# A minibinder for the small subunit of assimilatory nitrite reductase

A tryptophan on a β-strand is the landmark of this site on the assimilatory nitrite reductase [NAD(P)H] small subunit from Pseudomonadota. The sequence used here may be one domain of the protein, and the binder is a helical miniprotein of 84 residues. All structures and binding outcomes here are computational predictions, not experimental measurements.

Target: MTNKHFACKVEDVPTDAAKIVTVSNMPIGVFKLNDGFHALLNICPHKGAALCEGPVCGTTKETDSTEFVYDRAGEIVRCAWHGWEFDIRSGEFLVDPKVKTRRFDVSVEGSDIYVHM

Starting binder: GLRREYRRIKRLVYSNRFEEAIRLLKELYRKYEDPTVRNAAKMGAVYIYRVSKEDTPESRRKIREFWEREIAPEMEEAVRRLEQ

The binder faces the target mainly with helices 2 and 3. Each mutant is made from the running best and compared with it, and every swap is in the binder.

## K42Y and Y49S

With K42Y and Y49S together in helix 3, the mutant ranks far worse. K42 normally forms a salt bridge with target E85 and hydrogen bonds to T59 and the T60 backbone, while Y49 lies against target E67 and F68, hydrogen bonding to E67. The mutant cannot be placed reliably on the target. Losing either the charge or the ring could be responsible.

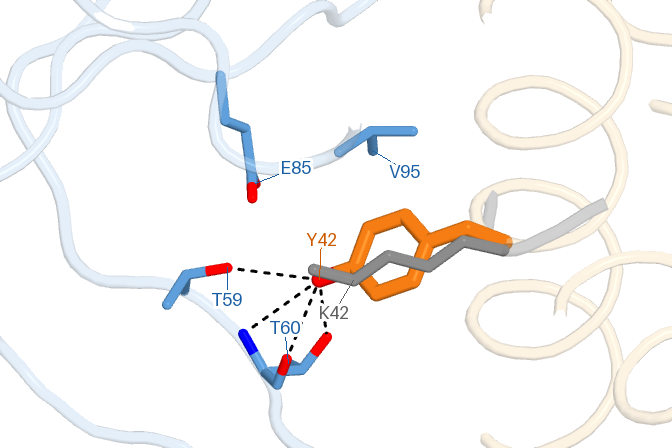
K42Y near target T59, T60 and E85, with the old side chain in gray, the new one in orange and target residues in blue. Dashes in these pictures mark polar contacts in a single prediction; a bond that most other predictions lack is treated as absent in the text.

## P35K and Y49F

Pairing P35K with Y49F makes predicted binding far weaker. The binder's P35, in helix 3, rests on target W84, F93 and V99, a nonpolar patch that plausibly suits proline better than charged lysine. Y49F also removes the hydroxyl available to target E67. No dependable complex emerges, and the two effects cannot be separated.

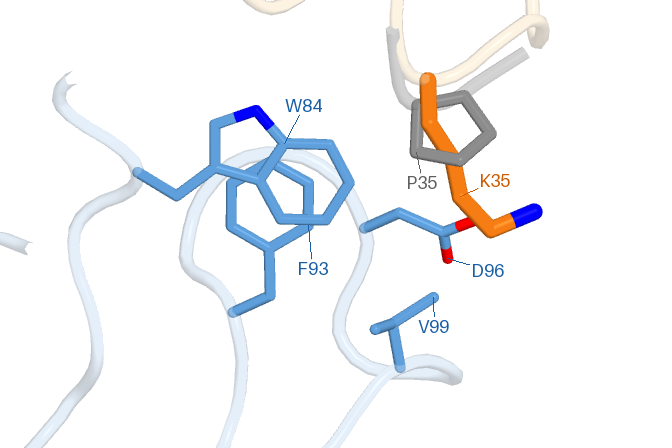
P35K beside target W84, F93, D96 and V99.

## N39Q

N39Q, in helix 3, ranks worse. Both amides lie against target W84 and F93, but the hydrogen bond moves from the backbone of target H82 to that of G83. The extra methylene probably makes the side chain too long for a close fit.

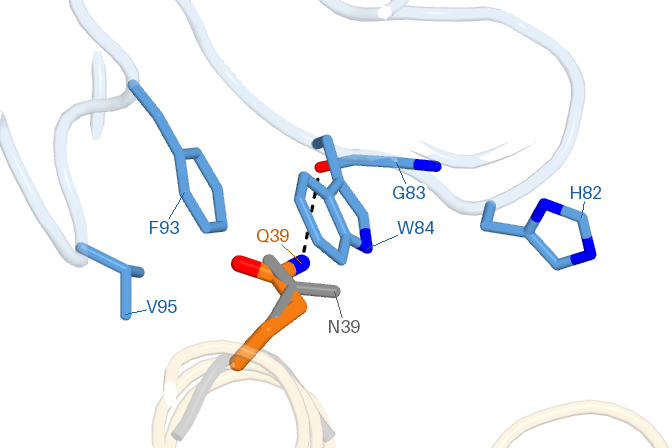
N39Q among target H82, G83, W84 and F93.

## Y49T

Predicted binding is weaker with Y49T. Threonine loses tyrosine's hold on target E67 and only grazes F68, apparently too short to span the gap. In helix 2, the binder's I22 also leaves F68, and K26 loses its hydrogen bond to the target's S65 backbone.

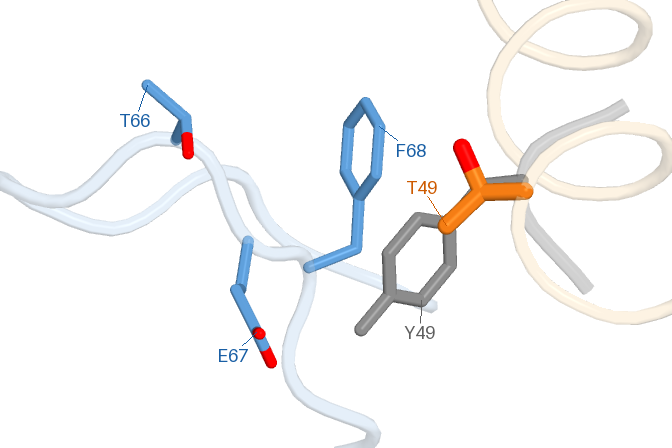
Y49T next to target T66, E67 and F68.

## R38L

R38L, in helix 3, ranks about the same. Leucine keeps arginine's contact with target V95 but cannot hydrogen bond to its backbone. Elsewhere, the binder's Y29 gains contact with target E62, and Y49 loses its hydrogen bond to E67. Nonpolar contact seems enough at position 38, but with no gain, arginine stays.

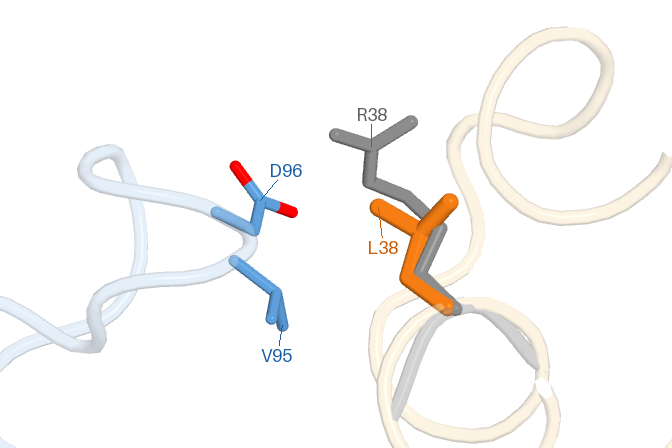
R38L beside target V95 and D96.

## A45E

The A45E mutant ranks far worse. This alanine in helix 3 only brushes target F68, and with glutamate the model finds no trustworthy binding arrangement. A likely reason is that a larger, negative side chain fits poorly beside an aromatic ring on an already acidic stretch of the target.

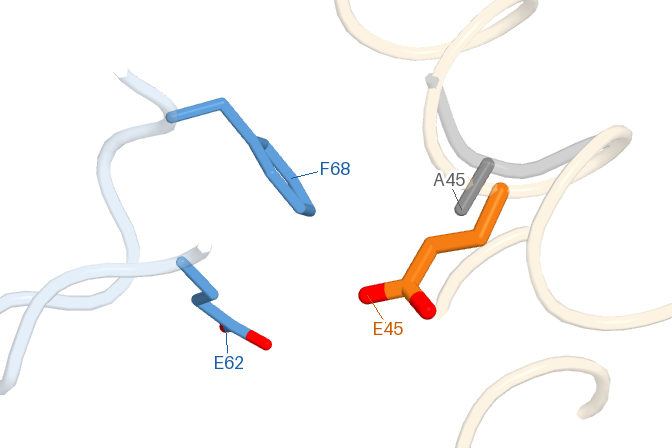
A45E near target E62 and F68.

## R30P and K42F

Combining R30P and K42F leaves predicted binding far weaker. The swaps remove the charges behind R30's salt bridge to target E62 and K42's to target E85, and proline may also distort helix 2. The binder's placement becomes uncertain. Both mutants with a ring at position 42 fare badly, though each carries another swap.

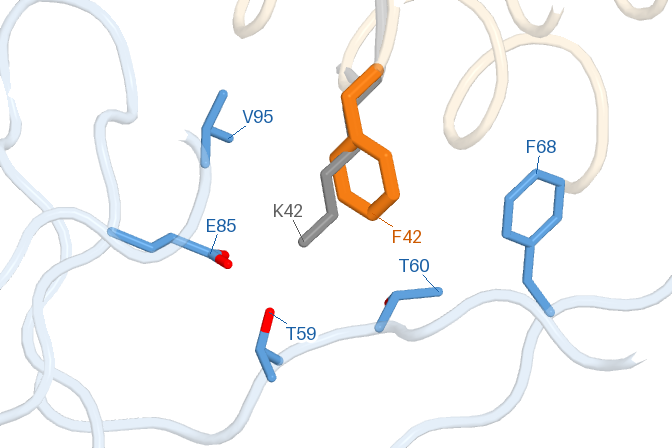
K42F among target T59, T60, F68 and E85.

## M43A

Trimming helix 3 with M43A gives a mutant that ranks worse. Methionine just reaches target H82 and G83, whereas alanine makes no lasting contact. So light a touch hardly explains the loss, and methionine may also support the binder's own fold.

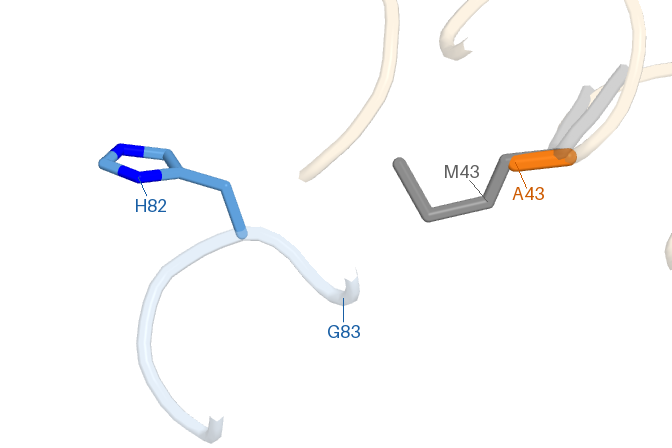
M43A opposite target H82 and G83.

## M43Y and Y49R

M43Y with Y49R ranks worse, despite added contacts. Y43 settles against target H82 and G83. R49 stays against target E67 and F68 but hydrogen bonds to T66 instead of E67. The binder's E19 also reaches T66 and A45 closes on F68, while I22 leaves F68. These shifts do not show which swap is costly.

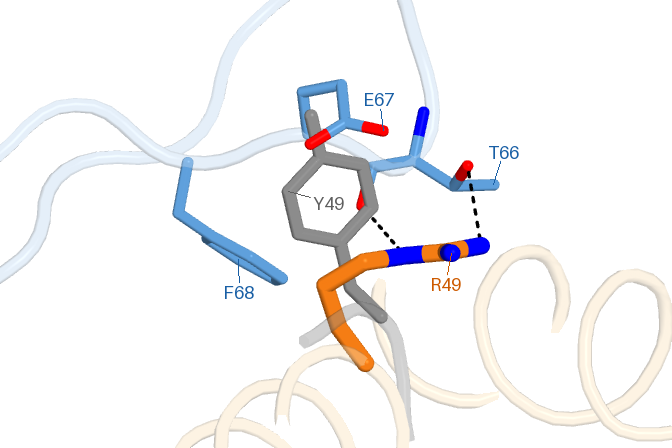
Y49R alongside target T66, E67 and F68.

## K26N and V46Q

Predicted binding weakens when K26N and V46Q are combined. In helix 2, lysine lies along target E62 and hydrogen bonds to the S65 backbone, but the shorter asparagine only skims them. In helix 3, glutamine gains a hydrogen bond to target T60 but gives up valine's contact with F68. The binder's A45 moves against F68, and Y49 loses its bond to E67. Either shorter reach at 26 or added polarity at 46 could account for the drop.

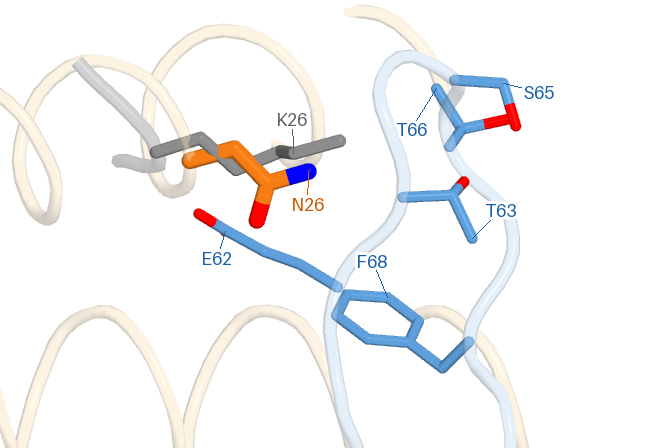
K26N facing target E62, T63, S65 and F68.

## Y29A and A40L

Together, Y29A and A40L rank better and become the running best. Alanine in helix 2 gives up tyrosine's contact with target V95, and position 40 in helix 3 has no persistent target contact before or after. The binder's N39 now touches V95, while K26 loses its bond to the S65 backbone. The pair may repack the binder so that helix 3 sits better, but neither swap can be credited alone.

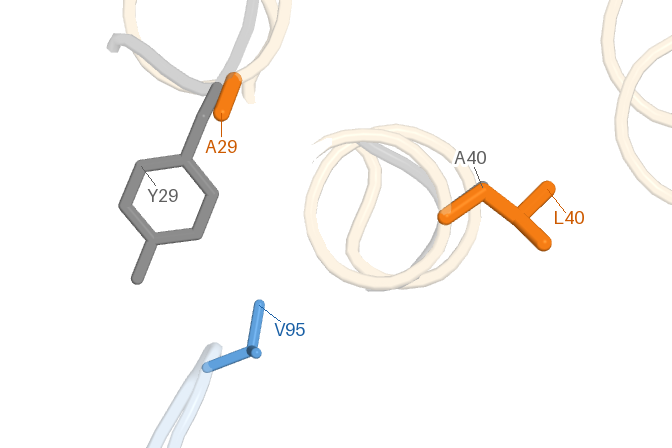
Y29A and A40L, shown with target V95.

## Y49K and E74H

A mutant carrying Y49K and E74H ranks far worse. It replaces the ring lying against target E67 and F68, along with the helix 4 glutamate that touches target H82. Lysine might be expected to suit E67, yet no convincing complex forms, and either swap could be the cause.

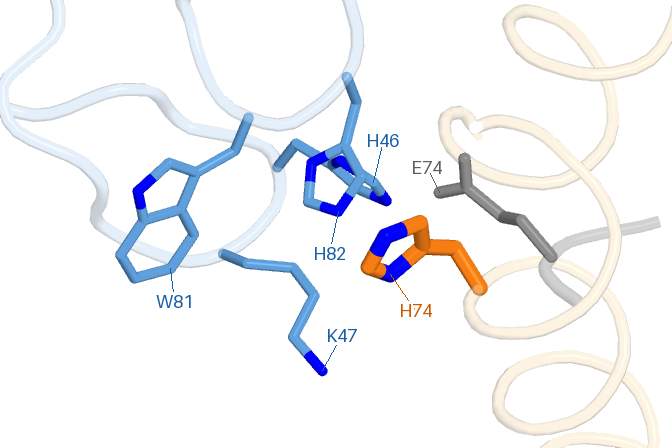
E74H near target H46, K47, W81 and H82.

## V46F

V46F makes predicted binding far weaker. Phenylalanine touches target T60 and F68 just as valine does, but other contacts shift. The binder's I22 and Y49 gain target T66 and K26 regains the S65 backbone, while P35 loses V99 and N39 loses V95. The bulky ring may act as a wedge, tilting the start of helix 3 away from the nonpolar patch.

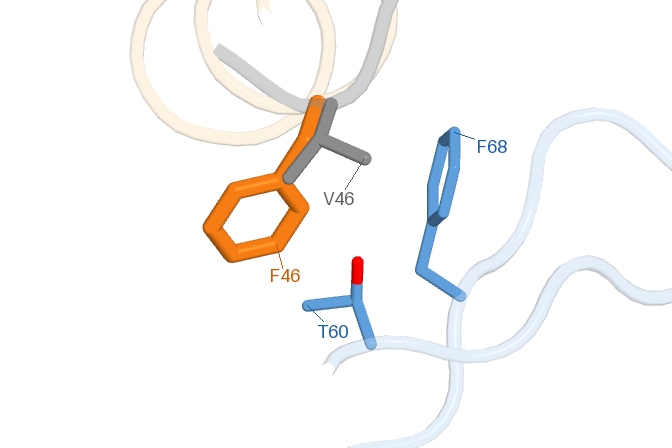
V46F against target T60 and F68.

## T36V

T36V ranks better and is carried into the running best. Threonine, early in helix 3, makes only glancing contact with target H46 and W84, whereas valine sits against W84. The two side chains have nearly the same shape, so the gain probably comes from offering the tryptophan a methyl group in place of a hydroxyl.

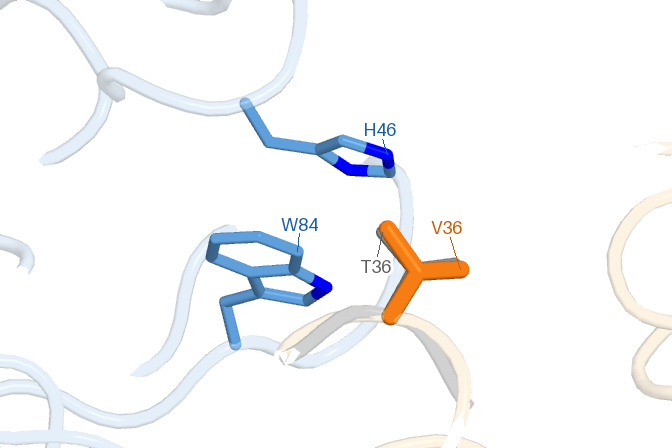
T36V beside target H46 and W84.

## Y49W

Predicted binding is essentially unchanged by Y49W, and tyrosine stays. Tryptophan also covers target E67 and F68 and hydrogen bonds to E67, although the binder's N39 loses target V95 and E74 loses H82. Given the result with threonine, a large ring with a hydrogen bond donor seems to suit this position.

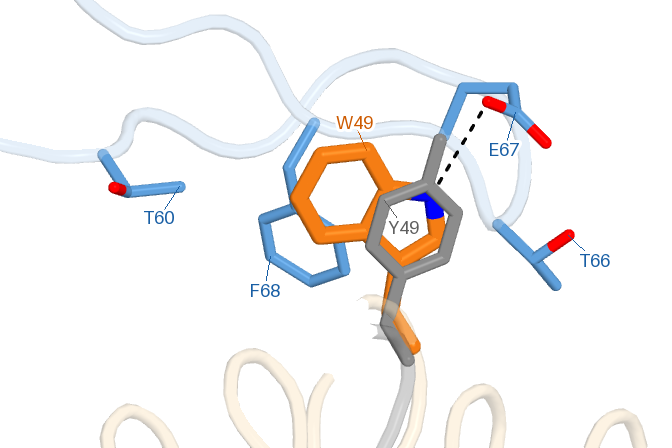
Y49W next to target T60, T66, E67 and F68.

## N39H

The N39H mutant ranks worse. Histidine keeps the hydrogen bond to the target's H82 backbone and the contacts with W84 and F93, but trades V95 for G83. The binder's E74 also loses H82. As with glutamine, the likely trouble is size, since preserving the hydrogen bond is not enough.

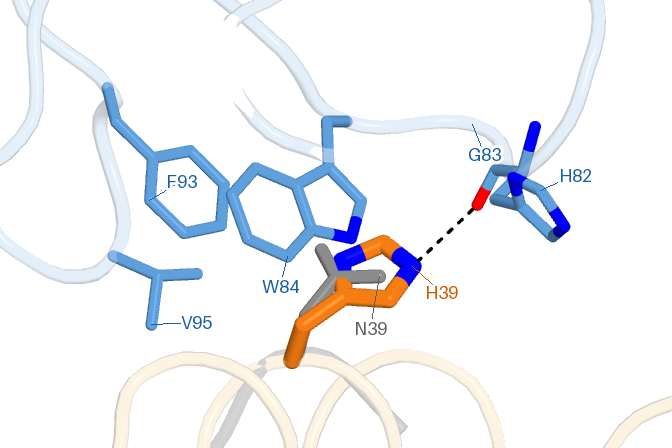
N39H among target H82, G83, W84, F93 and V95.

## K26R

With K26R, predicted binding is stronger, and the swap joins the running best. Lysine at this stage simply lies against target E62 and F68. Arginine keeps those contacts and adds a salt bridge to E62 and hydrogen bonds to the T63 and S65 backbone. Its long reach and broad guanidinium group probably let it engage the acid and the loop at once.

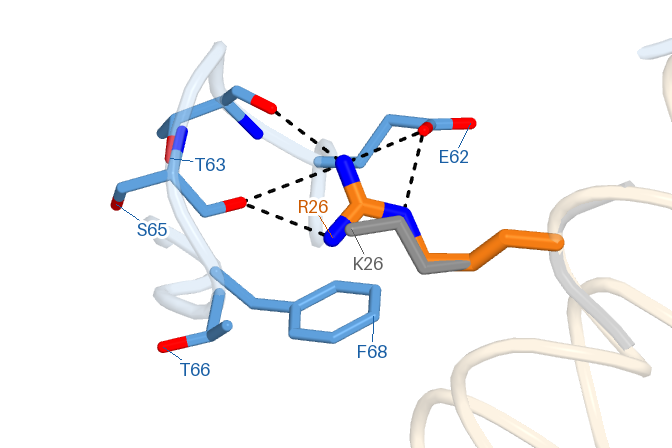
K26R facing target E62, T63, S65 and F68.

## The final design and what the target favors

The best design overall carries K26R, Y29A, T36V and A40L. It ranks far better than the start, and its interface is predicted with confidence.

Final binder: GLRREYRRIKRLVYSNRFEEAIRLLRELARKYEDPVVRNLAKMGAVYIYRVSKEDTPESRRKIREFWEREIAPEMEEAVRRLEQ

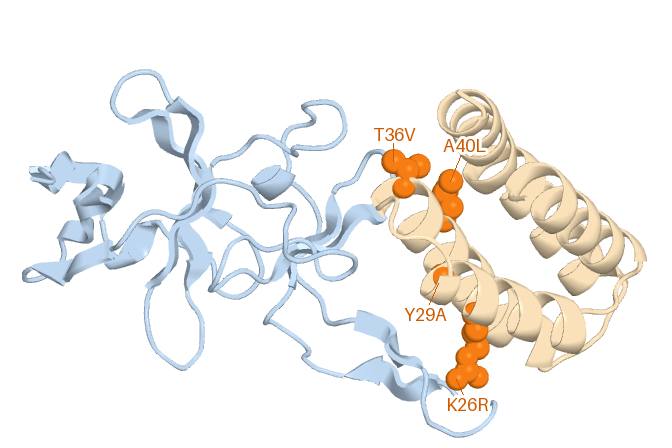
The final complex, with the target in pale blue, the binder in pale orange and the changed side chains as orange spheres.

Over target W84, F93, V95 and V99, the predictions favor compact side chains: the binder's P35, a nonpolar V36 and the small amide of N39. Position 38 meets target V95 about equally well with arginine or leucine. Around target F68, they favor a small A45, a modest nonpolar V46 and tyrosine or tryptophan at 49, with the binder's I22 adding contact. Methionine is preferred to alanine at 43, and A29 and L40 are supported only as a pair.

Positive side chains meet the target's acids: R26 and R30 pair with target E62, and K42 with target E85. Arginine is favored over lysine at 26, while the evidence at 30 and 42 comes only from double swaps. From helix 4, the binder's E74 touches target H82 and E77 forms a salt bridge with target K47.

The predictions argue against enlarging binder position 39, placing an acid at 45 or a bulky ring at 46, and shortening 49. Extra contacts alone do not guarantee stronger predicted binding.